Designing a minibinder for 5-formyltetrahydrofolate cyclo-ligase

The target is 5-formyltetrahydrofolate cyclo-ligase, an enzyme of folate metabolism.

Target sequence: MLKQDLRSEYRNRRKSISESSLLASSLAIANASLILPIWGFSYYHIFLPISYQKEIDTHFILTILQGKDKNVVLPKVTGDDSLKHYLLTDATKFRTNRWKIPEPIDGIEIPIDKIDVVFIPLLAFDKKGNRVGYGKGFYDTFLKECRKDVKKIGLSLFQAEDTIEDINAYDIPLDYCITPKKIYSFSVLAT

Starting minibinder, 83 residues: MTELEKAIEAMAKQIKKHKLSDEYIYAAGFIILQADRFGNAPAVFKNASNIEAFLNIAESLKPKRVRKYGAKYAKILKKYIKQ

Computed backbone of the complex, before any changes:
Amino acid sequence: MLKQDLRSEYRNRRKSISESSLLASSLAIANASLILPIWGFSYYHIFLPISYQKEIDTHFILTILQGKDKNVVLPKVTGDDSLKHYLLTDATKFRTNRWKIPEPIDGIEIPIDKIDVVFIPLLAFDKKGNRVGYGKGFYDTFLKECRKDVKKIGLSLFQAEDTIEDINAYDIPLDYCITPKKIYSFSVLAT
Amino acid sequence: MTELEKAIEAMAKQIKKHKLSDEYIYAAGFIILQADRFGNAPAVFKNASNIEAFLNIAESLKPKRVRKYGAKYAKILKKYIKQ
């Protein structure tokens, strides 16, 4: 399927998810994350959920990060396709932006090269680690600026597609994707 | 009653029903703090499957961090449990 067809299909699938199922799935995803080999790092980038869009509730992973004494970095939208990245502290205040996304009002900006792990929002992904986002390119731009060794972790309510047909040559694949039912690991070592 | 207060009451009922230890009360308080901070408060303990997943997460956390972040709402949860 093409990316635009997948966006339409997976937005519709999300509409059918109950609040109870979303909570259970979000908690299952957070629980499954515990076995990934990612907890030895220092700086973790994570998005905050837009609840009316049935996004995965990342507050459970956030609790894990703070409970493990990790540095948490939050995105702030600063244009149509760009992000700034702020350290989460006990003093951080939030507001909802014009897209209904909660984001930090201000704070300590973290250089992108400090980020070790990125949790990535998506609508769909495939068995090769390719992903379909919401169509704005925020994470495509952001990931191009990250270190080459950054761990890229997708969070998905749904299982992988077999293949996304219209992947661009510059698209950056995931290292892992966590679903409520299983963890996908995408090997870059072909030989 | 606010949505946060409804969630706290529901969590306290589950903690009491399942006789969860003090350590897990502080872990629940930590989750409530996150929900309060972001202006939404889904109840974690509405069914038994959520409790098992929550307990596994709580066991993964540093106890000092759980005590620090959970203290405010652990105190409130304990009041509801005593009734």

The site is largely helical. It combines hydrophobic target residues, including Leu27, Phe60, Leu62 and Ile64, with polar Asn31 and Gln66 and loops carrying Asp69 and Asp90. The binder faces it mainly with helices 2 and 3. Nothing here was measured in a lab: every structure and outcome is a computed prediction. Each candidate adds mutations to the best design so far.

Is the F30R/N56D/I57Q/S60T candidate a poorer binder than the starting design?

Result: Yes, it is predicted to be far poorer, and is dropped. No reliable bound structure emerges. Binder Phe30 and Ile57 originally rest against target Thr63 and Ile64, respectively, so polar replacements may spoil that packing, though no single mutation can be blamed.

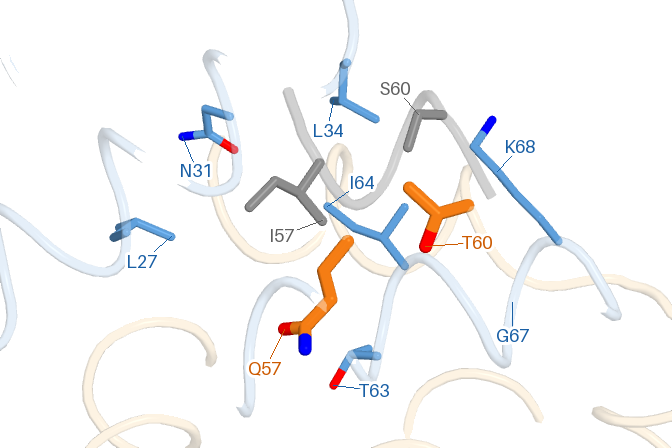
I57Q/S60T near target Asn31, Leu34 and Ile64, with old side chains gray, new ones orange and target residues blue. Dashes in these pictures mark polar contacts in a single prediction; a bond that most other predictions lack is treated as absent in the text.

I need a binder at least as good as the starting design. Does K46E clear that bar?

Result: Yes, it is predicted to surpass it, and is carried forward. In a binder loop, Lys46 has no lasting target contact, while Glu46 only grazes target Ser20. The charge reversal may help, but the contacts do not explain the gain.

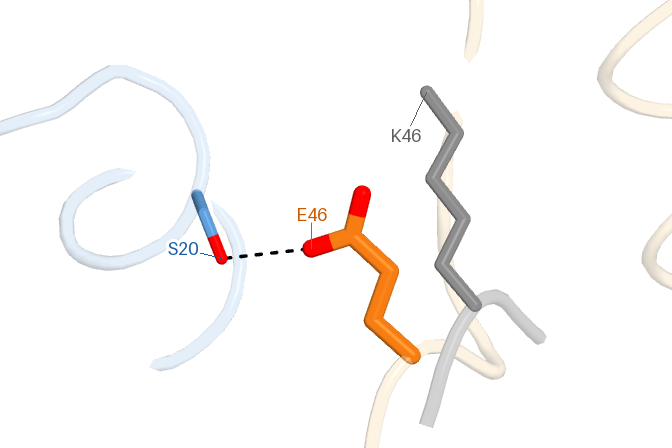
K46E beside target Ser20.

Does V44Y improve binding, or is it a liability?

Result: Neither; it is predicted to be neutral, and is not kept. Binder loop residue Val44 brushes target Leu23, and the larger tyrosine finds no steady partner, so its ring apparently adds little.

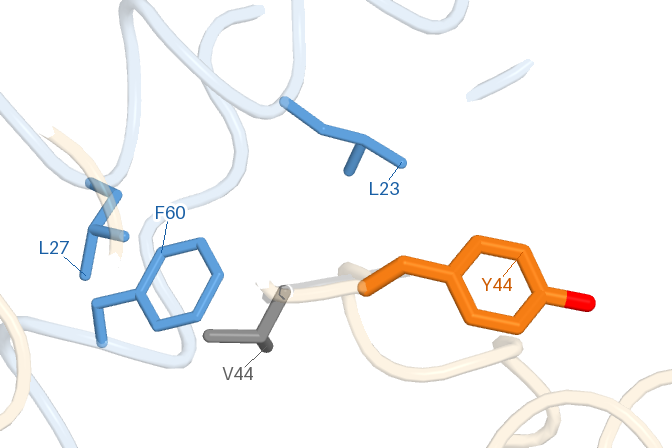
V44Y with target Leu23, Leu27 and Phe60.

If we introduce F30Y/N50Q/A53G/R65E, should we expect the binder to improve?

Result: No, expect no meaningful change, so the K46E design stays. Binder Tyr30 adds a hydrogen bond to the backbone of target Gly67, and Gln50 reaches target Leu23. However, Gly53 loses contact with target Leu27, and Glu65 replaces a salt bridge to target Asp69 with a like charge. Gains and losses may cancel.

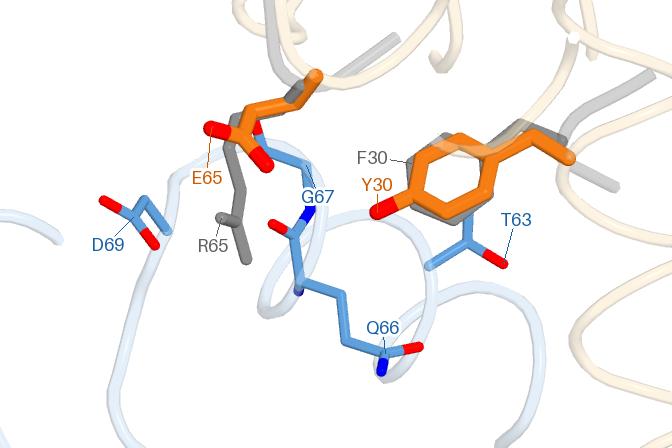
F30Y/R65E with target Thr63, Gln66, Gly67 and Asp69.

Is F30H/A53S/L61V/K68M a poorer binder than the best design so far?

Result: No, it is predicted to bind better, and all four mutations are carried forward. On binder helix 2, His30 hydrogen-bonds to target Gln66, where phenylalanine only packs. Ser53 on helix 3 bonds through its backbone to target Asn31, and loop residue Val61 adds contact with target Lys68. Binder Met68 gives up a salt bridge to target Asp90. Elsewhere, binder Phe45 and Phe54 gain contact with target Leu23 and Leu27, respectively. Added hydrogen bonding and packing may both help, but the credit belongs to the set.

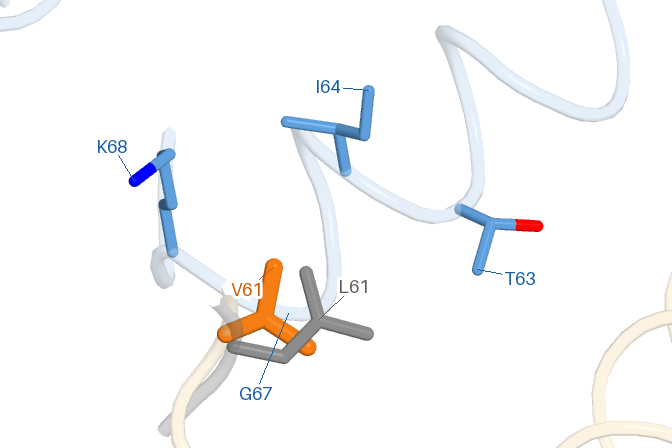
L61V with target Ile64, Gly67 and Lys68.

I need to at least match this new best design. Does Y24N/N56K/V61L/A71K manage that?

Result: No, its predicted binding falls far short. On binder helix 3, Lys56 loses asparagine's hydrogen bond to target Asn31. Leu61 no longer meets target Lys68, and binder Phe45 leaves target Leu23 and Leu27. Binder positions 24 and 71 have no steady target contact before or after, though they could affect the fold.

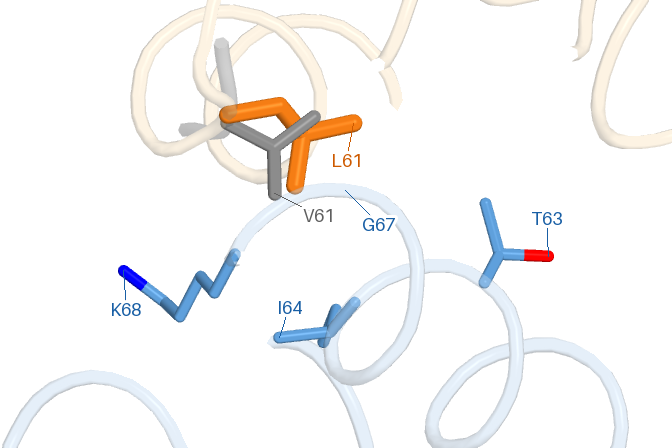
V61L with target Ile64, Gly67 and Lys68.

Does F38M/S53W/F54L/Y69N improve binding, or is it a liability?

Result: It is a large predicted liability. Binder Met38 loses contact with target Leu62, Leu54 loses target Leu27 and Phe60, and Asn69 scarcely reaches target Gln66. Binder Trp53 covers more of the target than serine does, but apparently cannot make up for the aromatic rings removed elsewhere.

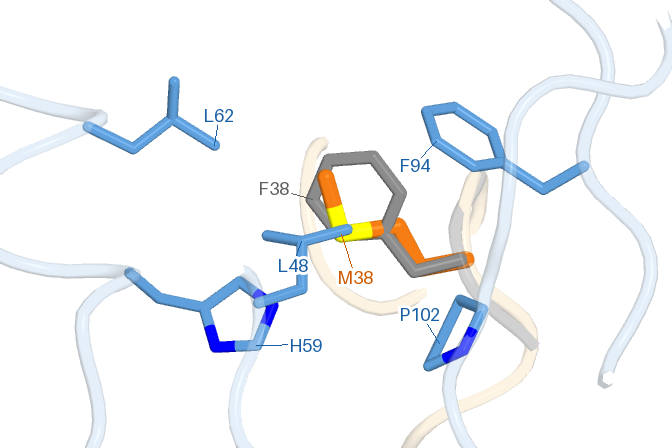
F38M among target Leu48, His59, Leu62, Phe94 and Pro102.

If we introduce N40T/F45V/N50W/V61N, should we expect an improvement?

Result: No, expect a steep decline. The binder cannot be placed with confidence. Before mutation, its Phe45 lies against target Leu23, Leu27 and Phe60, and its Val61 against target Ile64. Shrinking the first and making the second polar plausibly weakens hydrophobic packing, although the other mutations may contribute.

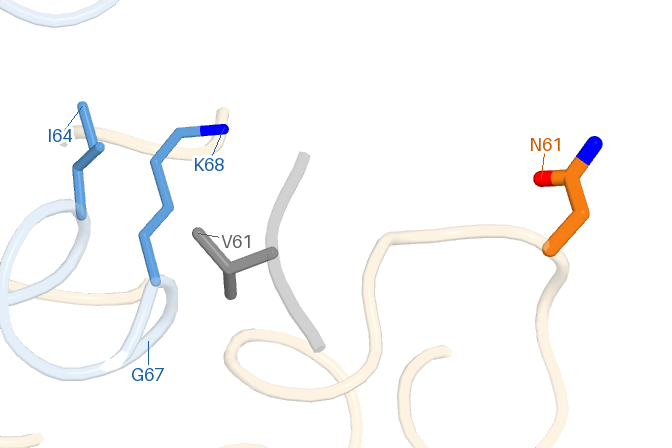
V61N, laid onto the earlier design's pose, near target Ile64, Gly67 and Lys68.

Is the S60N candidate a poorer binder than the best design so far?

Result: No, it is modelled as equivalent, and is not kept. On binder helix 3, both serine and asparagine touch target Leu34 and hydrogen-bond to target Lys68. That bond uses the binder's backbone, which may explain the tolerance.

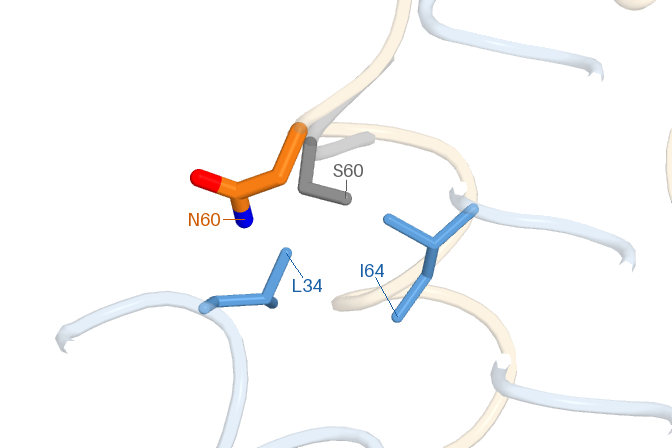
S60N with target Leu34 and Ile64.

I need a binder no worse than the best design so far. Does F54V qualify?

Result: No, it is predicted to fall far short. Phe54 reaches from binder helix 3 to target Leu27 and Phe60, whereas valine only skims Leu27. Binder Phe45 also loses its hold on target Leu23 and Leu27. This lone mutation suggests that the large ring both covers the hydrophobic patch and supports neighboring packing.

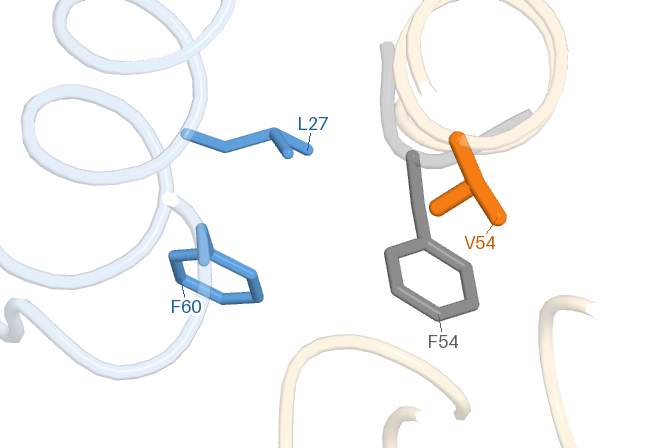
F54V with target Leu27 and Phe60.

Does Q34F/R37M/V61Y/R65D help binding, or is it a liability?

Result: It is predicted to be a severe liability, and no dependable complex emerges. The mutations remove the groups through which binder Gln34 hydrogen-bonds to target Thr63 and Gln66, and binder Arg37 to the backbone of target Thr89, Asp90 and Thr92. They also enlarge binder position 61 and reverse the charge facing target Asp69. Any of these could contribute.

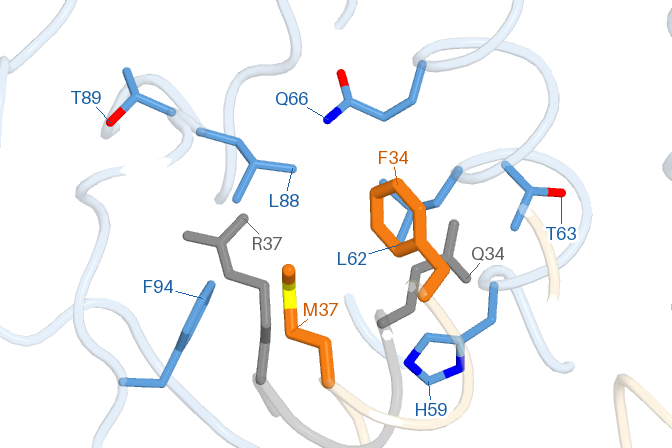
Q34F/R37M with target Leu62, Thr63, Gln66 and Thr89.

If we introduce P42Q, should we expect the binder to improve?

Result: No, expect little change, and the proline stays. Unlike Pro42, binder Gln42 rests against target Leu23, and nearby binder Asn40 gains a hydrogen bond to target Asp57. Binder Gln34 and Phe38 lose some contacts, perhaps offsetting the loop's gains.

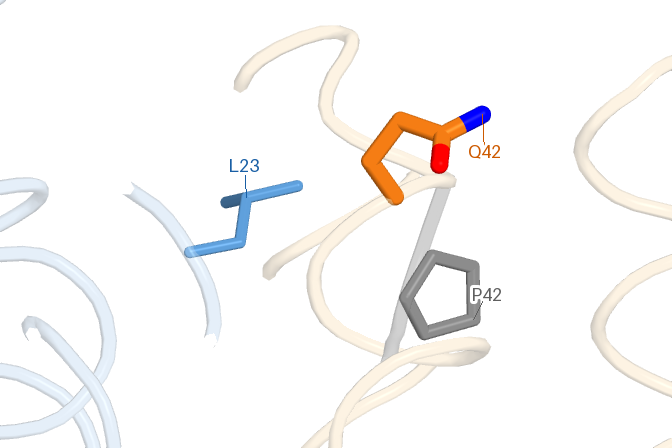
P42Q near target Leu23, with the old binder laid onto the new pose.

Is Q34V/A43M/L55K/V61L a poorer binder than the best design so far?

Result: No, it is predicted to be equivalent, and is not kept. Binder Val34 still meets target His59 and Leu62 but loses glutamine's hydrogen bonds. Binder Met43 spreads over target Leu23, Ala24, Leu27 and Phe60, where alanine hardly reaches, possibly compensating as binder Phe45 loses part of that patch. Leu61 again loses target Lys68, and binder position 55 stays clear of the target.

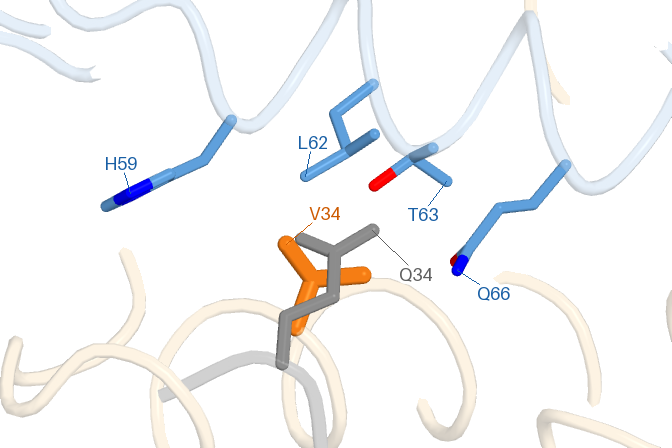
Q34V with target His59, Leu62, Thr63 and Gln66.

I need a binder at least as good as the best design so far. Does R65H clear that bar?

Result: Yes, it is predicted to match it, though it is not adopted. On binder helix 4, histidine trades arginine's salt bridge with target Asp69 for a hydrogen bond to the backbone of target Gly67, while binder Lys62 loses its own bond there. The salt bridge appears dispensable.

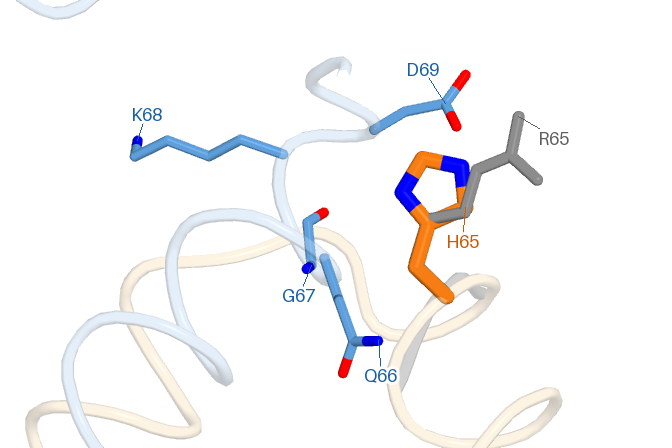
R65H with target Gln66, Gly67, Lys68 and Asp69.

Does I31D/F45A/V61Y/Y69A improve binding, or is it a liability?

Result: It is a major predicted liability, leaving the binder's placement uncertain. Binder Ile31 normally sits against target His59 and Phe60, where burying an aspartate would probably be costly. The alanines remove rings that contact the target's Leu27 patch and Gln66, and binder Tyr61 may crowd valine's place. These effects cannot be separated.

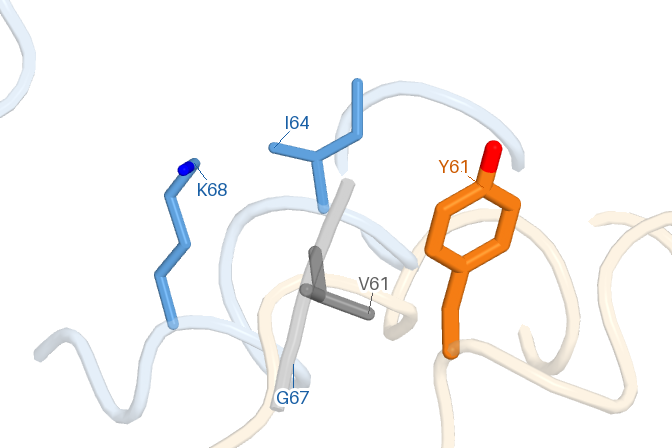
V61Y, laid onto the earlier design's pose, near target Ile64, Gly67 and Lys68.

The best design overall carries F30H/K46E/A53S/L61V/K68M. It has a confidently modelled interface and is predicted to bind far better than the start.

Final sequence: MTELEKAIEAMAKQIKKHKLSDEYIYAAGHIILQADRFGNAPAVFENASNIESFLNIAESVKPKRVRMYGAKYAKILKKYIKQ

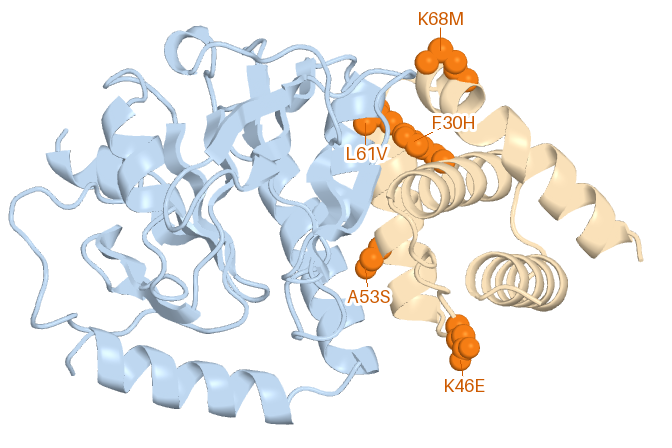
The final complex, with the target pale blue, the binder pale orange and side chains that differ from the start as orange spheres.

What does this target want from a binder?

The predictions favor large hydrophobic side chains over target Leu23, Leu27 and Phe60. Binder Phe54 has the clearest support, while the evidence for Phe45 and Ile31 comes from combined mutations. With the same caution, they favor binder Phe38 against target Leu62 and Phe94, binder Ile57 and a compact aliphatic residue at 61 against target Ile64, and hydrogen bonds from binder His30, Arg37 and Asn56 to target Gln66, the backbone around Asp90, and Asn31, respectively. Glutamate is preferred to lysine at binder position 46, for unclear reasons.

Binder positions 42, 44, 60 and 65 tolerate the single mutations tried, without predicted gain. The predictions argue against shrinking Phe54, and against combinations that strip several interface rings or put polar side chains at binder positions 31, 57 or 61.